The target was an EthD domain-containing protein from Nocardiaceae.

Target sequence: MEQGILYVTSRPSSREREAEYNEWYGLHLREVCAIPGFTGARRFAPVQDDGPYVAVYDIEAEDITEALAGLYAATAKEGQMQLSDSMQMDPPPTIRLLRLCGTHAVNR

Starting antibody Fv, numbered sequentially along each chain: VH: EVKLEESGGGLVQPGGSMKLSCVASGFYSEFYSINWVRQSPEKGLEWVAEIKFNPNKGVTYYAESVKGRFTISSDKSKRSVYLQMNNLRAEDTGIYFCSLIILYMPYWGQGTLVTVSS VL: QAVVTQESALTTSPGETVTLTCRSSTGAITEDSYFNWVQEKPDHLFTGLIGGVNLRNPGVPARFSGSLIGDKAALTITGAQTDDEAIYFCALRYDNSWVFGGGTKLTVL

The predicted pose of the binder on its target:
């Protein structure tokens, strides 16, 4: 089993639609996590600048590239994934697939 | 499977008009763009026009060389995008491709030849 | 205005690794840039390869990969095959337009 993440950055389509974008994204996390190989998700808001929001999806699969292929397939299938025009699409969200290459835990 | 099929090319005289069609199927997304791109030996690949969907409203953009002469439009119920070309010139000669972009990913049709000649 | 620059031609051999680059006159190509890679084979057969930095289109062989090298986008073919002999284009989104590079003719001897 390989472990990795899908690292996704995105922005609301406008300041006025930011609340709508964030509400929609809660539902979107569930749709992505329904795809085989995705085991959880966390979202992060920018703190000190107007940078993008970040979604981090945990992946566990024999081949993490198959989980990403599943996401592409889901965006291509009618009714499987609902996208919102409150998310900026020009450019679209950035997507990076990353393999786990190190860990550290704080123990007592 | 994504499929793109262009049609409507042919021979036309300078000053004439022609309408190209693109049927795009095999995908579901409410957020995509359809682009017309043309190829000629002299100029290589040249972007011509775009219609972007987000999701029900198409926003259009045009290359400077075709503004005022070309119009891109759509009929989503037929999964079709059209390029109306008016006042055609010899430099508009080329193979016209329909290109689909979903989440960065490009897809291309087979092209349709447009020849503008006396 | 924006100019996208690619190598005009490259030569490689079967089994070798070759890297093609794409540069923008408007600044660095980054993970936030909107761009893609396409392949042209005879007769005018275009196949989308990679969207953005490294998102491989469905059905594209794993030997094709994307990356960023300094300020440029890069397309790498690991273990080139004779069937990879083609022209490769980079297209970049700029100012509500798409700008194509001149294409790189890859010869596989």

All structures and binding effects described here were inferred by computation, not measured.

The first variant made two edits, E to D at VH position 30 (CDR-H1) and N to D at VL position 54 (CDR-L2). The starting design could not be placed reliably on the target, so the old contacts were unknown. Predicted affinity increased, and this variant became the parent. VL D54 lay against target R96 and formed a salt bridge with it, while VH D30 made no lasting contact. The charge pair was the likelier cause, although the edits were not tested separately.

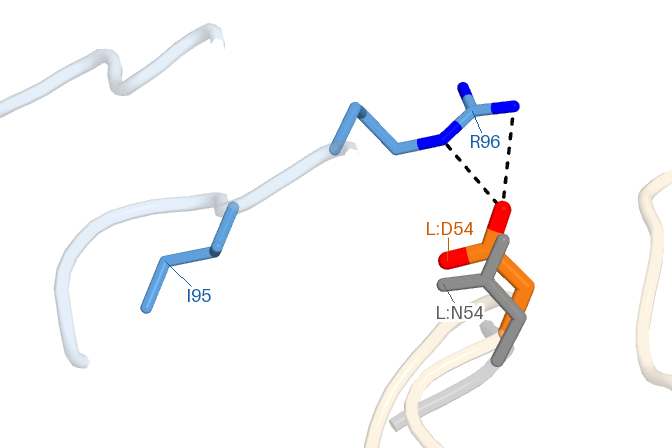
N to D at VL position 54, with the old side chain in gray, the new one in orange and target I95 and R96 in blue. Only one of the repeated predictions is pictured each time, with dashes for its possible hydrogen bonds; the text goes by what most predictions agree on, which may be fewer bonds.

Next came Y to H at VH position 28, in CDR-H1. The tyrosine rested on target A76, K77 and E78, with a backbone-to-backbone hydrogen bond to A76. The variant was expected to show weaker binding than the parent and was set aside. It had no dependable pose to inspect. Histidine has the same backbone, so the tyrosine ring itself probably helped seat the loop.

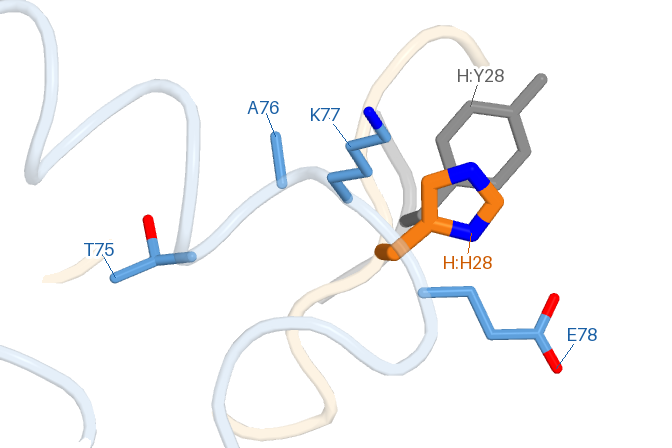
Y to H at VH position 28, with target T75, A76, K77 and E78.

The same tyrosine, lying along target A76 to E78, was then edited from Y to R at VH position 28. This variant was predicted to bind worse and was dropped. Its placement was also uncertain. Arginine might have paired with target E78, but K77 was nearby too, and a flexible charged chain may have been a poor substitute for a broad ring.

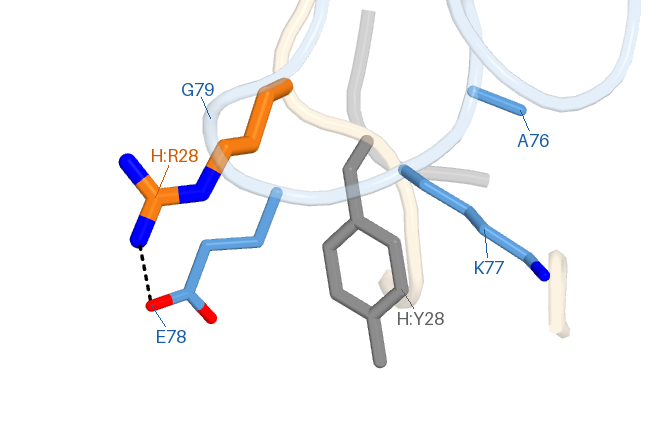
Y to R at VH position 28, with target A76, K77, E78 and G79.

In CDR-H3, M to L at VH position 105 replaced a residue that leaned on target Y72. Predicted affinity was roughly maintained, and the parent kept its methionine. Leucine made the same contact, suggesting that either medium-sized hydrophobic side chain could cover this aromatic ring.

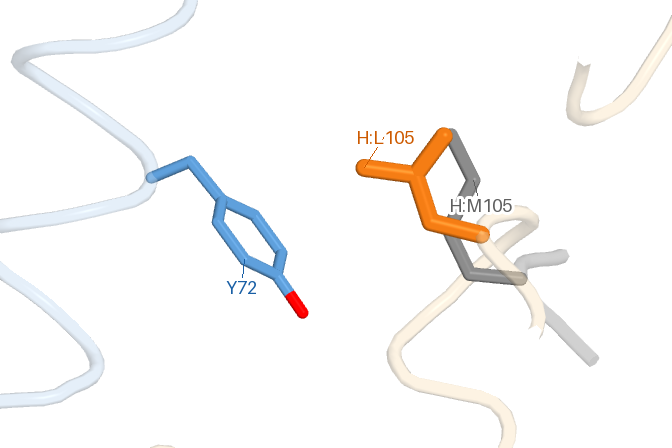
M to L at VH position 105, with target Y72.

The edit D to W at VL position 54 replaced the aspartate that touched target R96 and formed a salt bridge with it. Weaker binding than the parent's was expected, so the aspartate stayed. No reliable pose emerged. Tryptophan can stack against arginine, but here a bulky neutral ring apparently could not stand in for a negative charge.

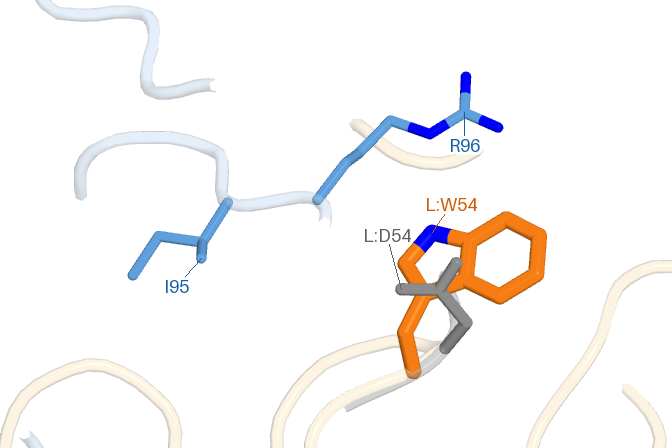
D to W at VL position 54, with target I95 and R96.

In CDR-L1, E to D at VL position 31 shortened another salt-bridge partner of target R96. The variant was modelled as binding about as well as the parent and was not carried forward. Aspartate kept the bridge and lay against the arginine. Nearby, the hydrogen bond from VH Y104 moved from the backbone of target P92 to that of P93, and VL Y34 lost touch with target P91. With the charge preserved, side-chain length seemed to matter little.

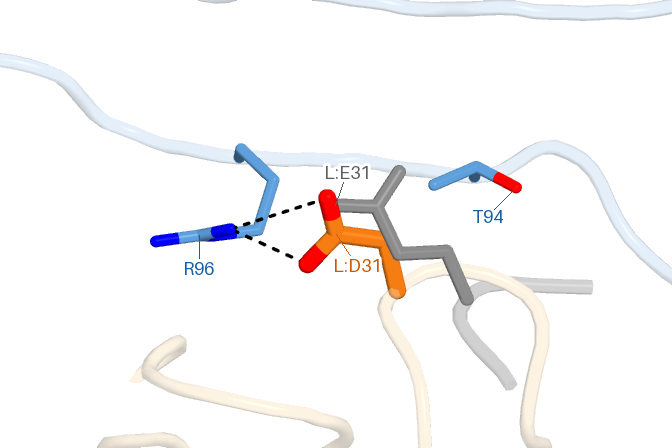
E to D at VL position 31, with target T94 and R96.

Also in CDR-L1, Y to F at VL position 34 removed the hydroxyl from a ring that sat against target D90, P91 and P92. Computed affinity held about level, and the parent was unchanged. Phenylalanine touched the same loop residues, so the hydroxyl appeared dispensable.

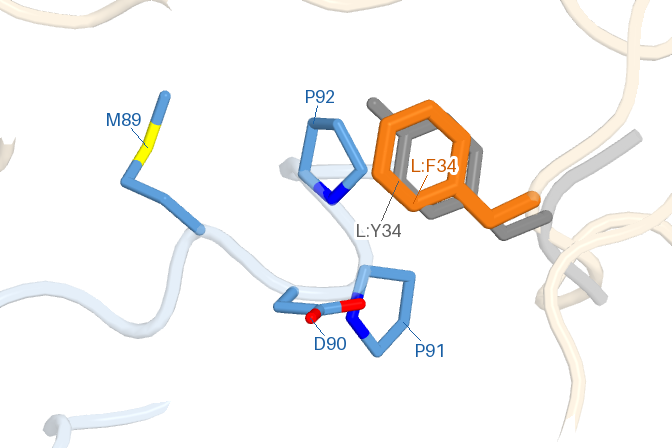
Y to F at VL position 34, with target M89, D90, P91 and P92.

The following variant carried D to S at VL position 54, where the aspartate paired with target R96. It was expected to show much weaker binding than the parent and was discarded. The complex could not be modelled with confidence. Asparagine, tryptophan and serine had now all left the pose uncertain, and since they span a wide range of sizes, the missing charge was the simplest explanation.

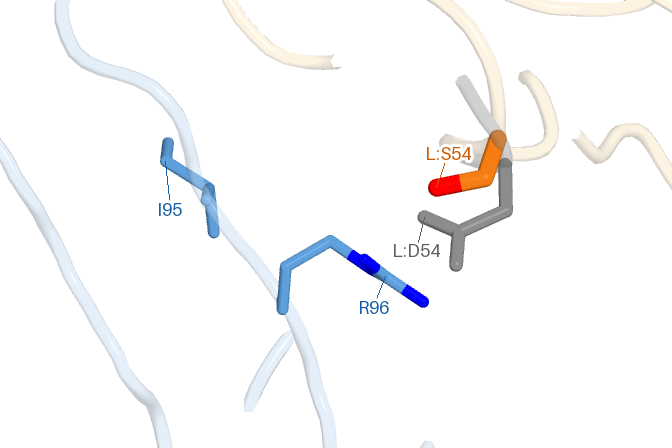
D to S at VL position 54, with the variant laid onto the parent's pose and target I95 and R96 drawn.

Then Y to D at VL position 34 put an acid in place of the ring lying against target D90, P91 and P92. This variant was predicted to bind far worse, and the edit was not kept. It had no trustworthy pose. A carboxylate here would probably have been repelled by target D90 and lost water beside the prolines with nothing in return.

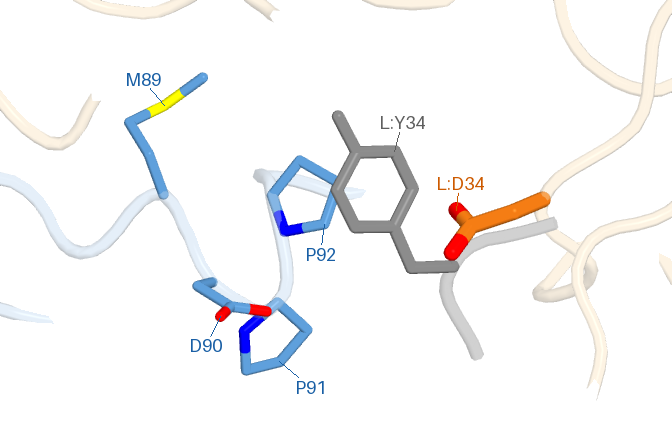
Y to D at VL position 34, with target M89, D90, P91 and P92.

In CDR-H3, Y to H at VH position 104 changed a residue that touched target P92 and P93 and hydrogen-bonded to the P92 backbone. Predicted affinity rose, making this variant the parent. Histidine stayed against P92 but bonded to the backbone of P93. Proline has no backbone NH, leaving its carbonyl as the available partner, and the shorter ring may have reached one with a more comfortable fit.

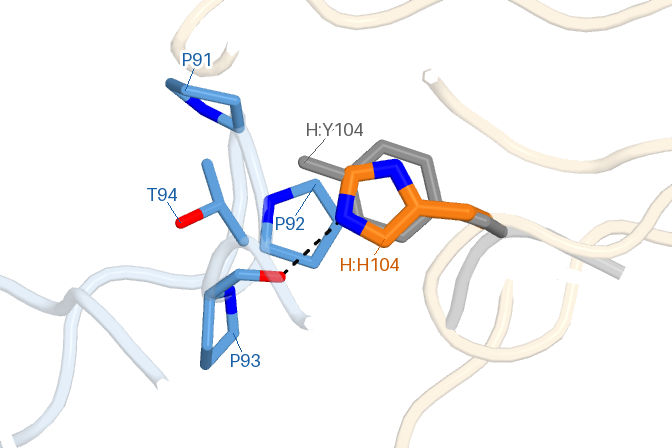
Y to H at VH position 104, with target P91, P92, P93 and T94.

The next edit was Y to Q at VL position 34, where the tyrosine now touched only target P92. The variant was expected to show stronger binding than the parent and replaced it. Glutamine kept the P92 contact, and VH H104 gained one with target I95. A slimmer side chain may have let the histidine settle closer. Taken with phenylalanine and aspartate, this suggested that the position needed a neutral residue long enough to reach the proline, though not necessarily a ring.

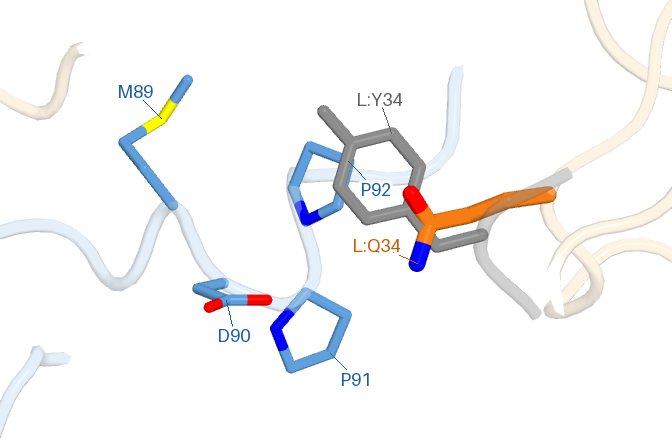
Y to Q at VL position 34, with target M89, D90, P91 and P92.

Two CDR-H2 edits came together, N to R at VH position 54 and N to R at VH position 56. VH N54 only grazed target M89, and VH N56 had no regular partner. The variant was predicted to bind better, and both edits were carried forward. VH R54 hydrogen-bonded to the M89 backbone, while VH R56 lay against target D85 in a salt bridge, despite coming near the like-charged target R17. Longer, positive side chains plausibly reached this acidic loop more easily, but neither edit could be credited alone.

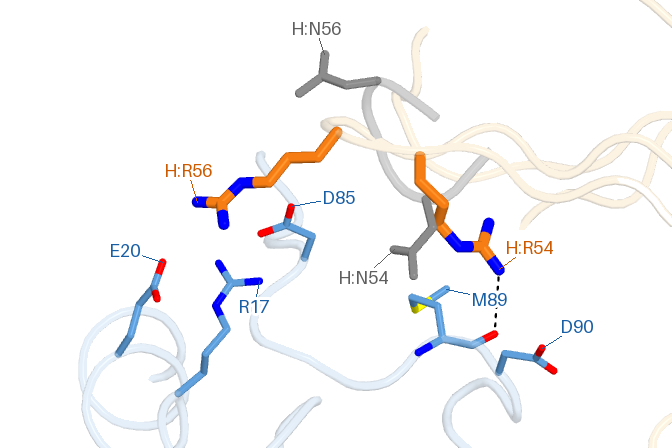
N to R at VH positions 54 and 56, with the old binder laid onto the new pose and target R17, E20, D85, M89 and D90 drawn.

Another pair was D to W at VL position 32 and R to P at VL position 56. The aspartate touched target T94, and the arginine brushed target T65, L68 and Y72. Predicted affinity was essentially maintained, and neither edit was adopted. Tryptophan reached target T9 as well as T94, and proline rested on T65 and L68. VH R54 gained a salt bridge to target D90, the VH L103 backbone bonded to Y72, and VL L55 replaced VL V53 against R96. The contacts did not explain why these additions brought no net gain.

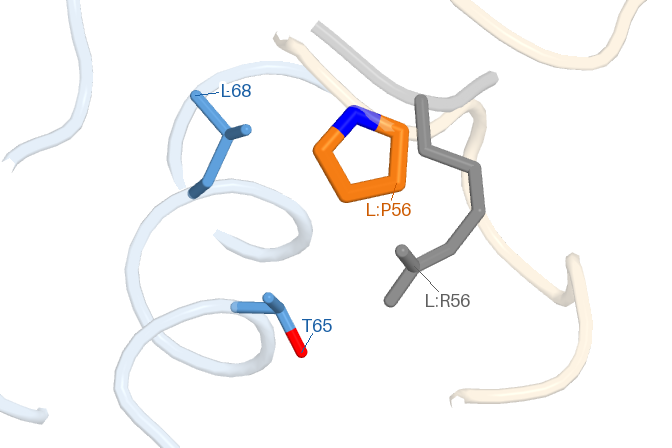
R to P at VL position 56, with target T65 and L68.

The edit D to Y at VH position 30 enlarged a residue with no consistent target contact. Binding was expected to be weaker than the parent's, and the aspartate remained. Tyrosine did reach target L83, so the new contact did not account for the decline. The aspartate may have mattered to the shape or solvation of CDR-H1.

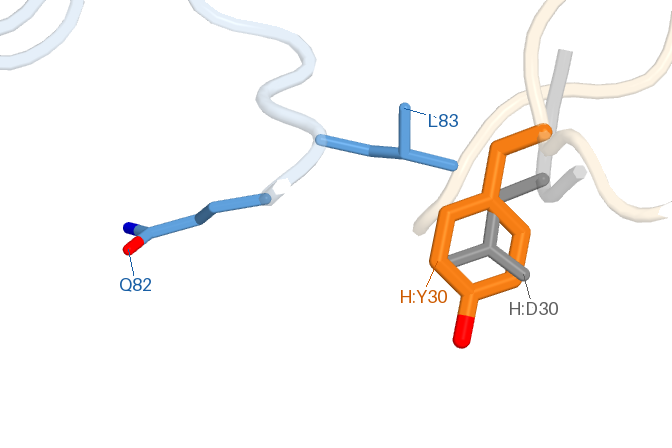
D to Y at VH position 30, with target Q82 and L83.

One variant combined Y to N at VH position 28 with L to N at VH position 103. The tyrosine lay on target A76, K77 and E78, its backbone now bonded to that of T75, and the CDR-H3 leucine contacted target Y72 and T75. The variant was modelled as binding worse and was set aside. VH N28 still touched K77 and E78 and made its backbone bond with A76, while VH N103 hydrogen-bonded to T75 but left Y72. VH R54 gained a salt bridge to target D90, and VL L55 lost target L68. The polar contacts probably failed to repay the lost hydrophobic cover on the helix, though either edit could have been responsible.

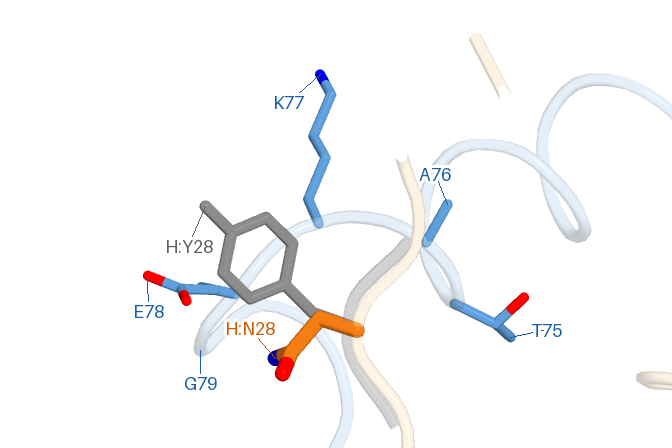
Y to N at VH position 28, with target T75, A76, K77, E78 and G79.

At the end of CDR-H3, Y to M at VH position 107 replaced a residue that did not regularly meet the target. Computed affinity increased, and this variant became the parent. Methionine only skimmed target Y72, but VH I102 gained contacts with Y72 and A76, and VH L103 with target I95. Meanwhile VH Y28 lost its backbone bond to T75, and VH F31 left target D85 and M89. The benefit was probably indirect, with CDR-H3 settling more closely against the helix and strand.

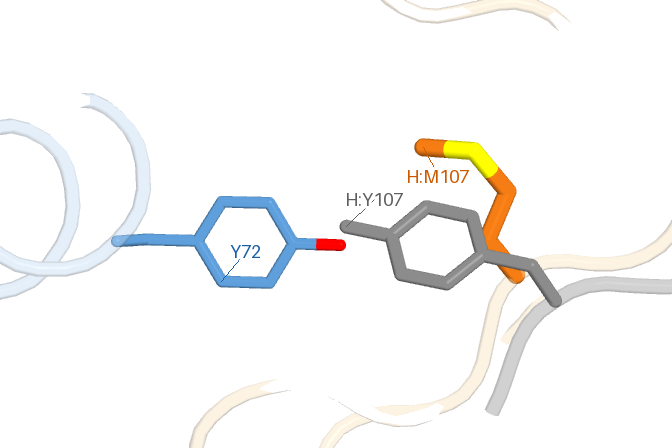
Y to M at VH position 107, with target Y72.

Next door, P to T at VH position 106 changed another residue without a stable target contact. The variant was expected to show much weaker binding than the parent, so the proline stayed. Threonine made no stable contact either, yet VH I102 lost target Y72, VH H104 lost P92 and VH M105 lost L68. A backbone bond between VH Y28 and target A76 appeared. Proline restricts backbone rotation and had probably held its CDR-H3 neighbours in position.

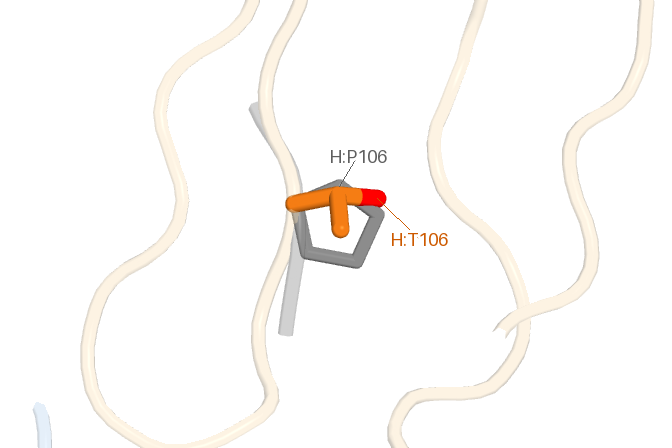
P to T at VH position 106, with no target residue close enough to be drawn.

A further variant paired R to L at VH position 54 with V to I at VL position 53. The arginine by now only brushed target L83 and D85, and the valine sat against target R96. It was predicted to bind worse, and neither edit was kept. Leucine contacted target M89, and isoleucine stayed on R96. VH F31 regained D85 and M89, and VH L103 gained target T75 but lost I95, while VH I102 lost T75 and VL L55 lost R96. Removing a positive charge near the acidic loop or crowding the R96 site could each have contributed.

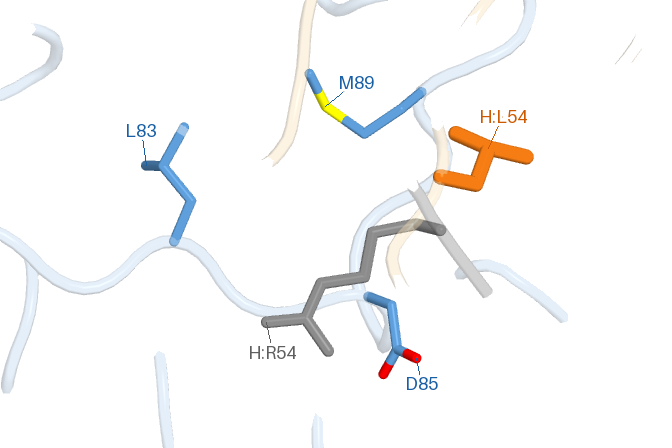
R to L at VH position 54, with target L83, D85 and M89.

The best design overall was the one produced by Y to M at VH position 107. It carried VH D30, R54, R56, H104 and M107 with VL Q34 and D54, had a confidently modelled interface, and was predicted to bind far better than the start.

Its sequence: VH: EVKLEESGGGLVQPGGSMKLSCVASGFYSDFYSINWVRQSPEKGLEWVAEIKFRPRKGVTYYAESVKGRFTISSDKSKRSVYLQMNNLRAEDTGIYFCSLIILHMPMWGQGTLVTVSS VL: QAVVTQESALTTSPGETVTLTCRSSTGAITEDSQFNWVQEKPDHLFTGLIGGVDLRNPGVPARFSGSLIGDKAALTITGAQTDDEAIYFCALRYDNSWVFGGGTKLTVL

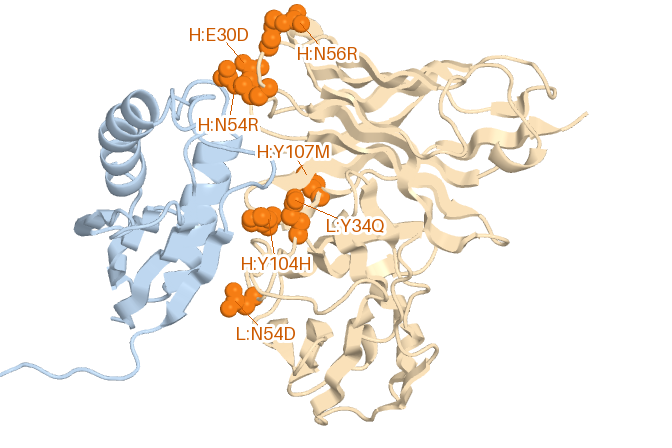
The whole final complex, with the target in pale blue, the binder in pale orange and the side chains that differ from the start as orange spheres.

The predictions favored negative charge around target R96, supplied by VL D54 and by either acid at VL position 31, with VL V53 and L55 alongside. They also favored hydrophobic cover on the target helix from L68 to A76, centred on Y72, from VH F27, I102, L103 and M105 and VL L55 and P58. Leucine served about as well at VH position 105. The target's proline-rich loop suited neutral side chains, with VL Q34 against P92 and VH H104 bonding to the P93 backbone and reaching I95.

Around the edge, target D90 paired with VH K52 and Y61, target E78 paired with VH R79, and target L83 met VH F31. The arginines at VH positions 54 and 56 were favored as a pair, although neither was a firm contact in the final model. Behind the interface, the predictions preferred proline at VH position 106, methionine at 107 and tyrosine at 28. They argued against removing the charge at VL position 54, placing an acid at VL position 34, putting tyrosine at VH position 30, or trading hydrophobic cover on the helix for small polar residues.